The target was a Fis family transcriptional regulator from Burkholderia, or possibly one domain of it.

Target sequence: MKPRTKPTSHRSKKPLSKDMLLPLTAAVARKKALEHHLALASLQNGNGTPDALSKVFQTIYLAYFVHEATVGRHDLDQFRMAEAAVVDCAVAGKKTDIFEIPAAGRAAVEHILLMHDQQLATVPAHVIATAHARLAQFVANEKLSPIAGV

Starting minibinder sequence: MSLYEIILLNAERVIAAVRANPGLSREERERRLAEPYKNAVEAYKKTGSPELAEAIRQIEELLR

Backbone model:
């Protein structure tokens, strides 16, 4: 007979579904990619808002968490440059209500968002879910940066 | 500025923008408020921030 009781632990012992071992569906991955690329475009064409900035900022950190989980803590310069650009955008935008990514950081931000497109298409869905959980924990802890090696 | 500070700033400004536009349908308010709401709720779960609690309360009022 099939056992129905799952072991009790600090983590519920439900088996991971086979869907979580696969990448996100192409439709879901494209929707997420469209959202962050539209957000970045608005921060470069004079239509920037704090909402668009929040999306790009979160995307950079999600990309970092997925990168750390899959590749490790190396090749971090582009993440640091992208983070600096969105921080500068936030500081200036709070003062002026104009939210634009500074020219010096645009290539780094674009690079990280394109990296995240590949991550969404190729990594198992549970890696993406874990990155979202790490982002929520990071925001809750009010730390300034999750990127190693300041 | 931290991501926490941007999340709070965004929630506050989207609330203000929706209130400044009383002709928006409920569906239009939902579309504008959904992401700020999700982000505020996720940040509130761990911080207990009174500023986030107030932002969440105001978003919920605007979604009724």
């Amino acid at each position: 007979m099939k056992p129905r009781t799952k072991p009790t632990s600090h983590r519920s012992k439900k088996p991971l579904s086979k869907d979580m071992l696969l990448p996100l569906t192409a439709a879901v991955a494209r929707k997420k990619a469209l959202e962050h690329h539209l957000a970045l475009a608005s921060l470069q064409n004079g239509n920037g808002t704090p909402d668009a900035l929040s999306k790009v900022f979160q995307t950079i950190y999600l990309a970092y968490f997925v990168h750390e989980a899959t590749v490790g803590r190396h090749d971090l310069d582009q993440f640091r440059m992208a983070e600096a650009a969105v921080v500068d955008c936030a500081v200036a935008g709070k003062k002026t209500d104009i939210f634009e990514i500074p020219a010096a950081g645009r290539a780094a931000v674009e690079h990280i968002l394109l990296m995240h497109d590949q991550q969404l298409a190729t990594v198992p869905a549970h890696v993406i879910a874990t990155a979202h959980a790490r982002l929520a924990q990071f925001v809750a802890n009010e730390k300034l940066s999750p990127i190693a090696g300041v | 500025m931290s991501l926490y500070e941007i999340i709070l700033l965004n929630a506050e400004r989207v609330i203000a923008a929706v209130r400044a536009n009383p002709g928006l349908s409920r569906e239009e308010r939902e579309r504008r408020l959904a992401e700020p709401y999700k982000n505020a709720v996720e940040a509130y779960k761990k911080t207990g921030s009174p500023e986030l609690a107030e932002a969440i309360r105001q978003i919920e009022e605007l979604l009724r």

Every structure and binding outcome described here was computed rather than measured.

The first trial combined N10D and E35V, which made for a worse predicted binder. In the starting design, N10 on the binder's first helix lay against target P50 and D51, hydrogen bonding to D51, backbone included. E35, on the second helix, formed a salt bridge with target K55. The variant could not be placed reliably on the target. An aspartate facing D51 might be repelled, and valine cannot form a salt bridge, but the two effects were not separable. The starting design remained the running best.

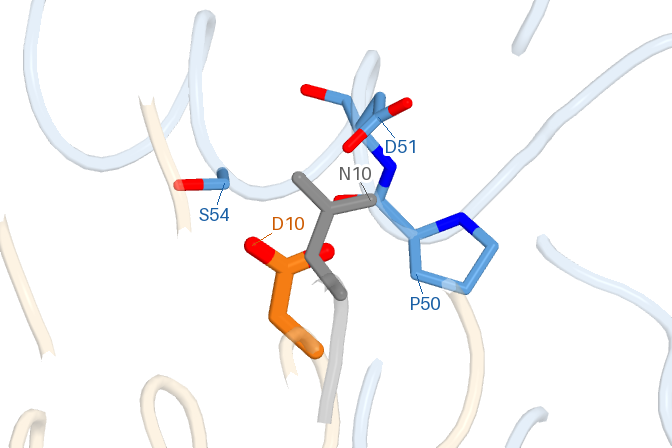
The binder's N10D site with target P50, D51 and S54, showing the old side chain in gray, the new one in orange and target residues in blue. The close-ups each come from a single predicted structure, whose polar contacts are dashed; the text goes by what most predictions agree on, which may be fewer bonds.

For the binder carrying R13F, predicted association was strongly disfavored relative to the running best. R13, in the first helix, had rested on target P50 and formed a salt bridge with D97 in a target loop. With phenylalanine, no dependable complex emerged, and the mutation was dropped. An aromatic ring can cover a proline but offers an aspartate no countercharge, which suggested that this site needed arginine's polar end.

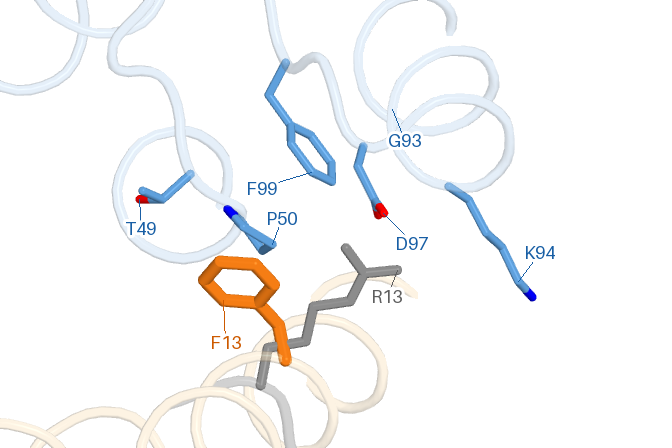
R13F with target P50, K94, D97 and F99.

The next trial, N39D, improved predicted affinity. N39 on the binder's second helix had only grazed target S54 and Q58, whereas D39 hydrogen bonded to Q58. A carboxylate is a strong acceptor for a glutamine amide, so the gain plausibly came from turning a marginal contact into a defined one. This variant became the running best.

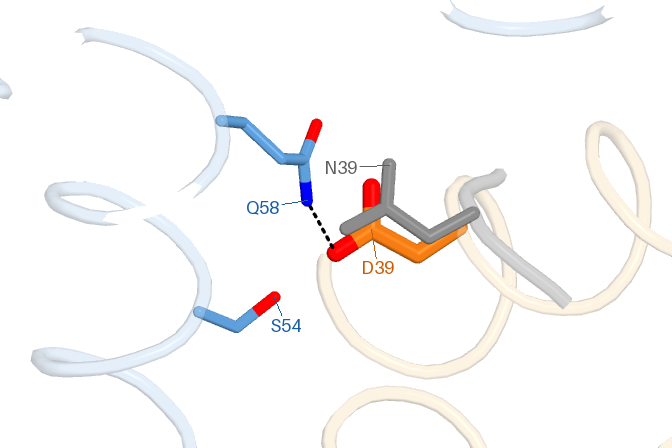
N39D beside target S54 and Q58.

Y4K was predicted to hinder binding. The binder's Y4, early in the first helix, had leaned on target V139, and the lysine variant had no well-defined binding arrangement. A flexible, charged side chain was probably a poorer cover for valine than an aromatic ring, and Y4 was kept.

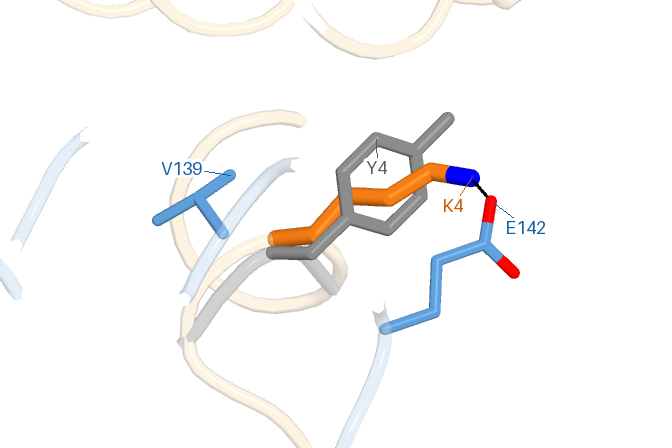
Y4K near target V139 and E142.

Together, E12K and D39N appeared to leave predicted affinity lower. Binder position 12 made no lasting contact with the target as either glutamate or lysine. Restoring N39 gave up the hydrogen bond to target Q58 and brought back the faint contact with S54 and Q58. This agreed with the earlier benefit of aspartate, although the charge reversal at position 12 could also have contributed. Neither mutation was retained.

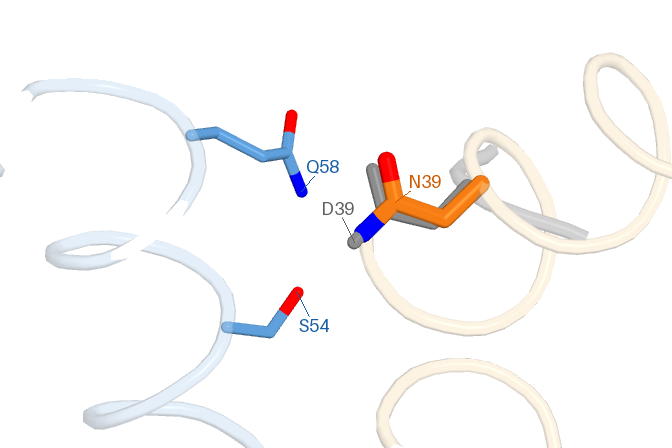
D39N with target S54 and Q58.

Against the target, I7V made for a worse binder in the prediction. I7, in the binder's first helix, had been in contact with target V139, and the position of the variant on the target was uncertain. Valine is only one carbon smaller than isoleucine, so the result suggested that this hydrophobic contact depended on reach. Isoleucine stayed.

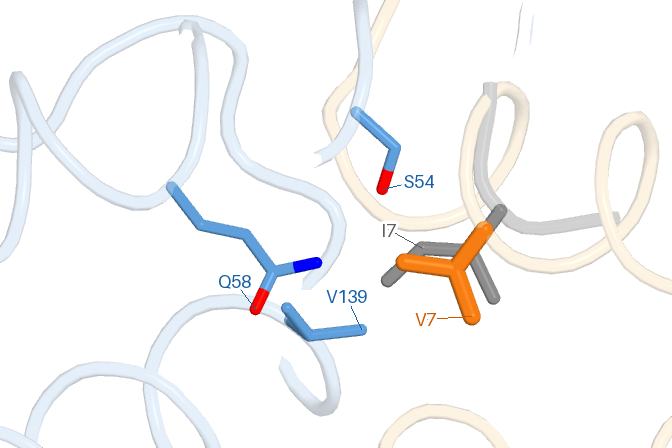
I7V among target S54, Q58 and V139.

With N10L and E35R, modelled association was heavily disfavored, and the pair was discarded. No reliable complex was obtained. Leucine could not reproduce the hydrogen bonds from binder N10 to target D51, while arginine put a positive charge where E35 had paired with target K55. Either could have been damaging, and as in the first trial, the two positions had changed together.

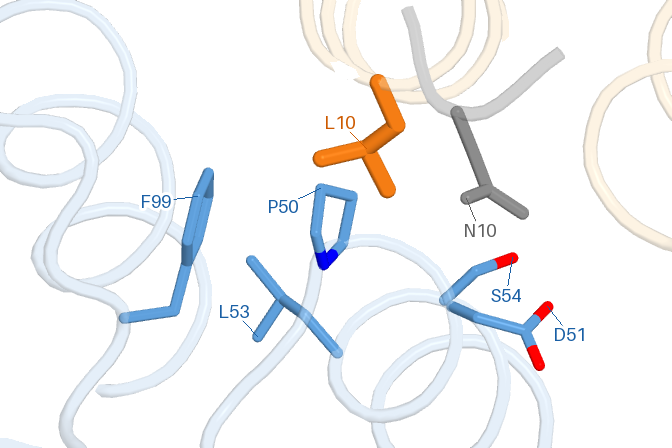
N10L with target P50, D51, L53 and S54.

The combination of I6L and K46W raised predicted affinity. In the binder's first helix, I6 had contacted target S54, F57 and A90; L6 kept S54 and F57, left A90, and reached P50 and L53. In the second helix, K46 had touched target A140, and W46 extended across A136 as well. Elsewhere, binder L9 met target K94, R13 hydrogen bonded to the K94 backbone, and P36 settled against target D51, while binder M1 lost target V91.

Leucine's different branching may have suited its largely nonpolar site, and tryptophan offered the alanines a broad face, but neither could be credited alone. Both entered the running best.

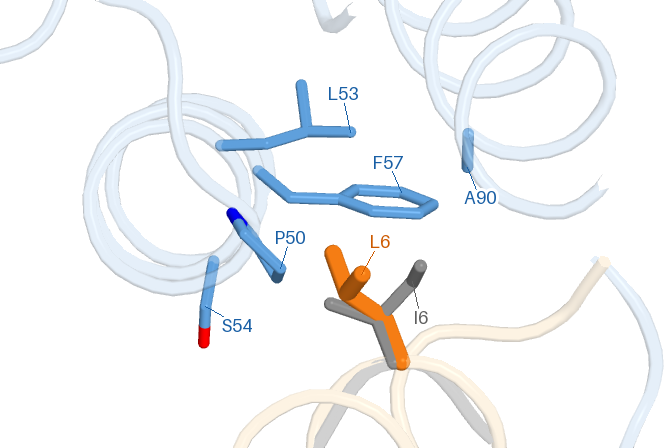
I6L against target P50, L53, S54, F57 and A90.

For this binder, P36V greatly hindered predicted binding and was rejected. P36, in the second helix, had sat against target D51, and the valine variant yielded no trustworthy complex. Proline is compact and constrains the backbone, so its replacement may have altered the local helix shape or crowded D51.

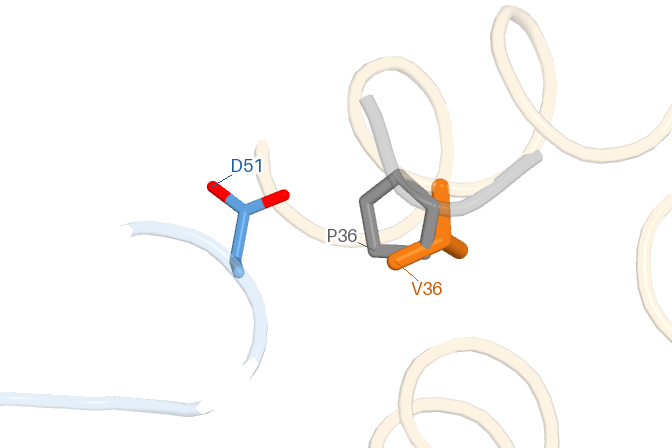
P36V next to target D51.

S2V left the computed affinity much lower. S2, in the loop before the binder's first helix, had only brushed target F57 and K143, yet the variant could not be positioned with confidence. Such slight contacts did not explain the loss. Serine often caps the start of a helix, which valine's side chain cannot do, so the cause may have lain within the binder. S2 was retained.

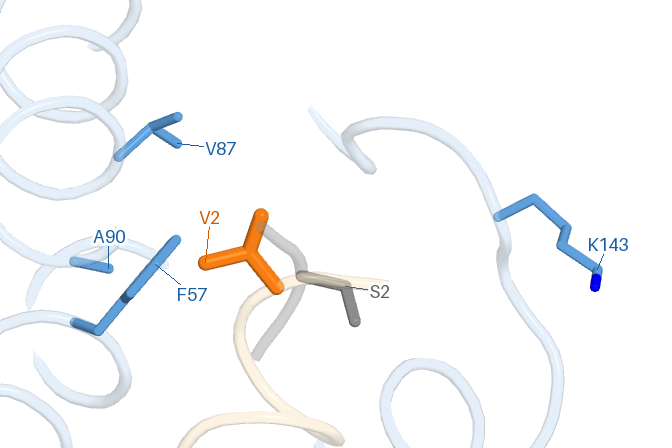
S2V with target F57, V87, A90 and K143.

L3Y together with W46F made for a far worse predicted binder. L3, at the start of the binder's first helix, had nestled among target F57, Q58, Y61 and V139. Y3 kept these contacts and added L135, while F46 held target A136 but lost A140. Away from the mutations, binder L6 parted from target P50, R13 lost its hydrogen bond to the K94 backbone, and E35 no longer rested on D51. The bulkier tyrosine may have shifted the binder, although a contribution from F46 could not be excluded. The running best was unchanged.

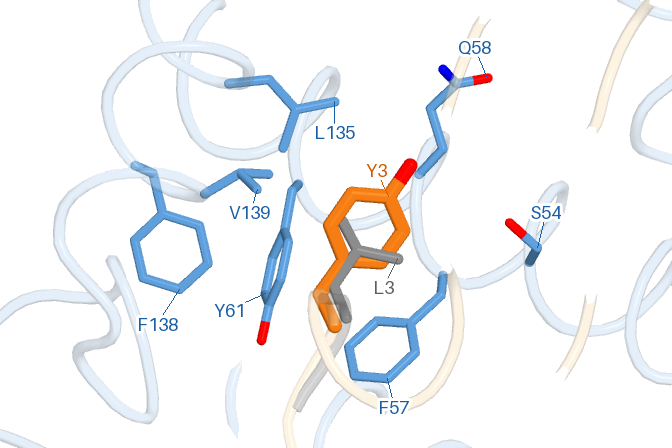
L3Y among target F57, Q58, Y61, L135 and V139.

For the binder carrying L3N and L9Q, predicted association fell far below that of the running best. Both mutations put polar amides in place of leucines on the first helix, where L3 had occupied the site around target F57, Y61 and V139, and L9 had lain against target K94. No convincing complex formed in the model. Loss of hydrophobic contact was a likely cause, though its division between the positions was unknown, and both leucines were kept.

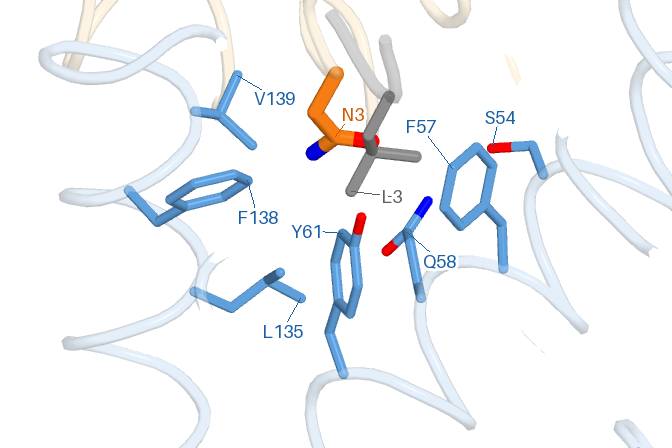
L3N, with the variant laid onto the earlier design's pose, near target F57, Q58, Y61 and V139.

D39L sharply weakened predicted affinity. The binder's D39 had hydrogen bonded to target Q58, while lying close to the like charge of target D51. Leucine removed that charge and still touched Q58, but could not hydrogen bond to it. Binder L6 also lost target P50, and both L9 and R13 lost their contacts with target K94. As with asparagine, the result suggested that aspartate's hydrogen bond was worth more than any repulsion it incurred, so D39 remained.

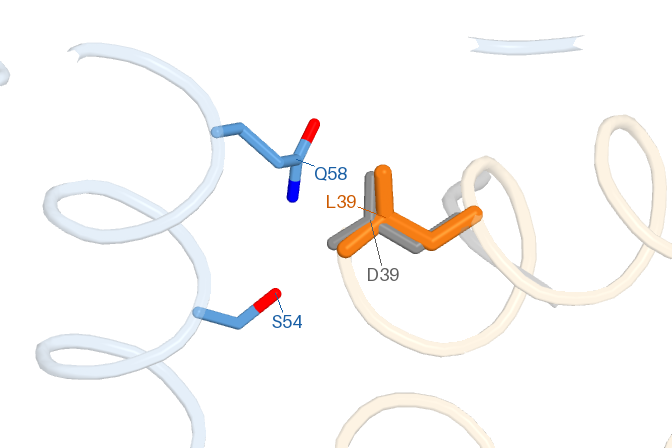
D39L facing target S54 and Q58.

E35G was predicted to help binding greatly. The binder's E35 had formed a salt bridge with target K55 but had also pressed against target D51. Glycine gave up the salt bridge and scarcely reached D51, while binder D39 gained a hydrogen bond to target S54. Removing a long acidic side chain beside an aspartate may have relieved repulsion or crowding and let the second helix settle. The earlier valine and arginine variants did not test this idea, since both also lacked N10. G35 joined the running best.

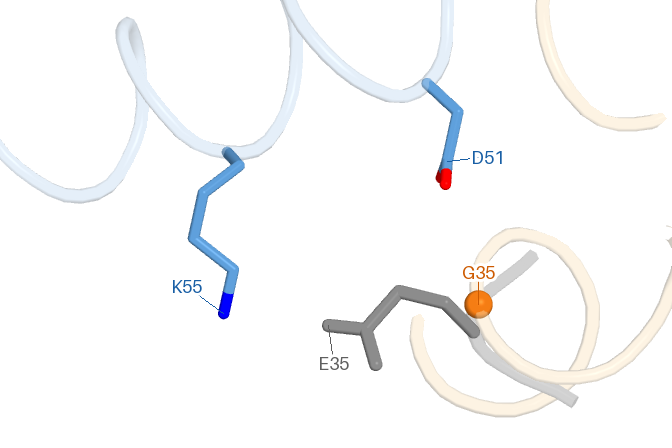
E35G with target D51 and K55.

E5D seemed to leave predicted affinity about where it was. Neither acid at this position in the binder's first helix engaged the target consistently, and the charge was conserved. Binder M1 regained contact with target V91, without evident benefit. The running best kept E5.

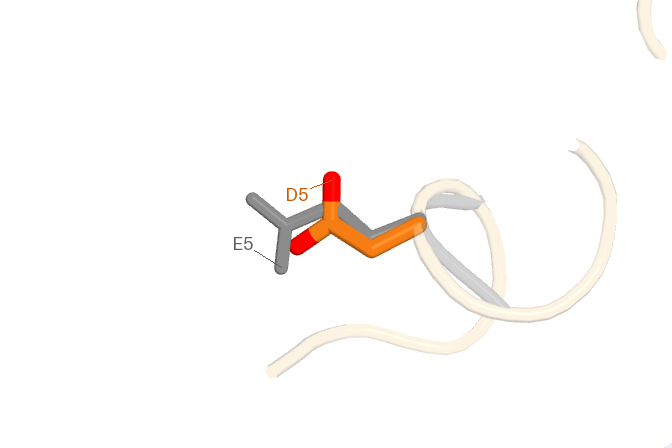
E5D on the binder, with no target residue close enough to be drawn.

Against the target, A16E with W46H made for a better predicted binder. Position 16, in the binder's first helix, had no persistent target contact before or after. In the running best, W46 now touched only target A136, and H46 preserved that contact with a smaller, more polar ring. The contacts therefore did not explain the gain, nor reveal which mutation produced it. Both were carried forward.

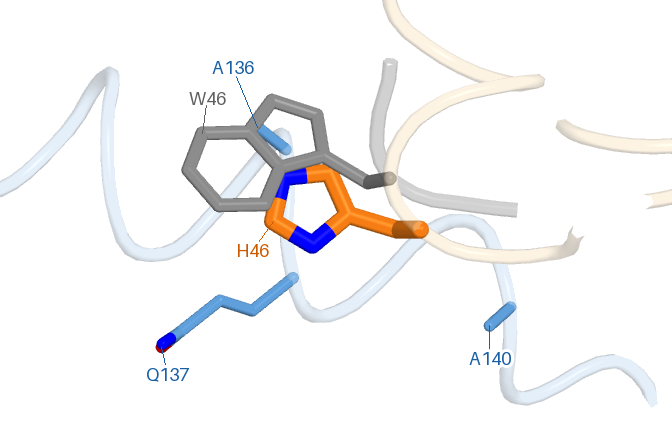
W46H near target A136, Q137 and A140.

With Y4F and N10F, computed association was markedly disfavored, and the running best stood. The variant had no reliable placement on the target. F4 kept the type of ring that had contacted target V139, losing only a hydroxyl, whereas F10 put a bulky nonpolar group where N10 had hydrogen bonded to target D51. N10F was thus the likelier cause, although it was not isolated.

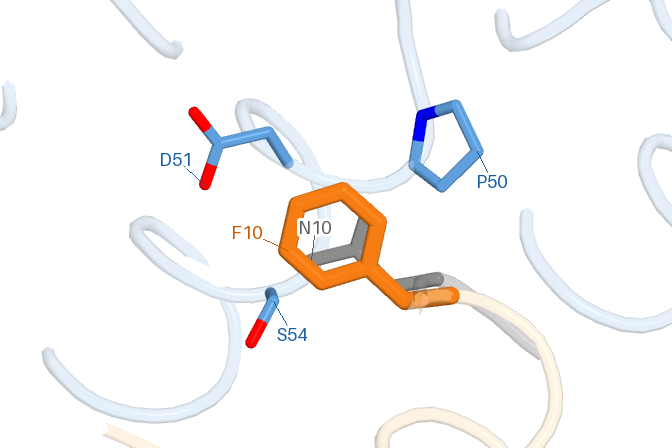
N10F with target P50, D51 and S54.

The best design overall carried I6L, A16E, E35G, N39D and K46H relative to the start. It was predicted to bind far better than the starting design, and its interface was modelled with confidence.

Final sequence: MSLYELILLNAERVIEAVRANPGLSREERERRLAGPYKDAVEAYKHTGSPELAEAIRQIEELLR

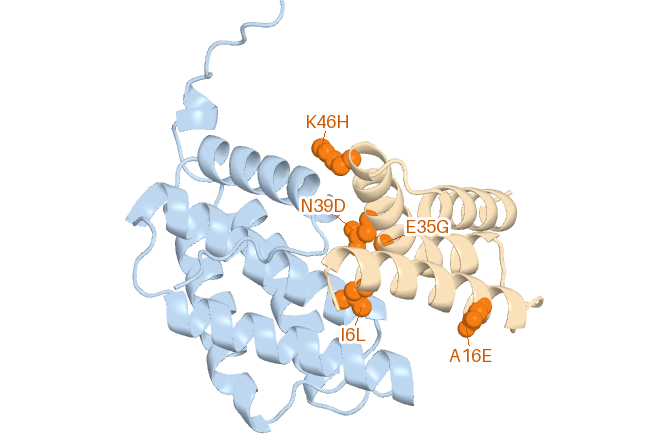
The whole final complex, with the target in pale blue, the binder in pale orange and side chains that differ from the start as orange spheres.

Taken together, the predictions favored a first binder helix with closely fitted hydrophobic side chains: L3 among target F57, Q58, Y61 and V139, L6 against P50, L53, S54 and F57, Y4 and I7 on V139, and L9 along K94. Shortening I7 or placing lysine at position 4 was unfavorable, as were the paired mutations that made L3 larger or polar. Further along, the preference turned polar, with binder N10 hydrogen bonding to target D51, and R13 engaging D97 and the K94 backbone. Every variant lacking either residue fared worse, although N10 was never changed alone.

On the second helix, the predictions favored glycine at position 35 and proline at 36 beside target D51, and aspartate at 39 to hydrogen bond with S54 and Q58. Binder E42 and H46 lay on target A136 and T47 on A140, though the preference at 46 rested only on paired mutations. They argued against valine in place of S2 or P36, against trading the polar contacts of R13 or D39 for hydrophobic bulk, and against keeping glutamate at position 35 merely for its salt bridge to target K55.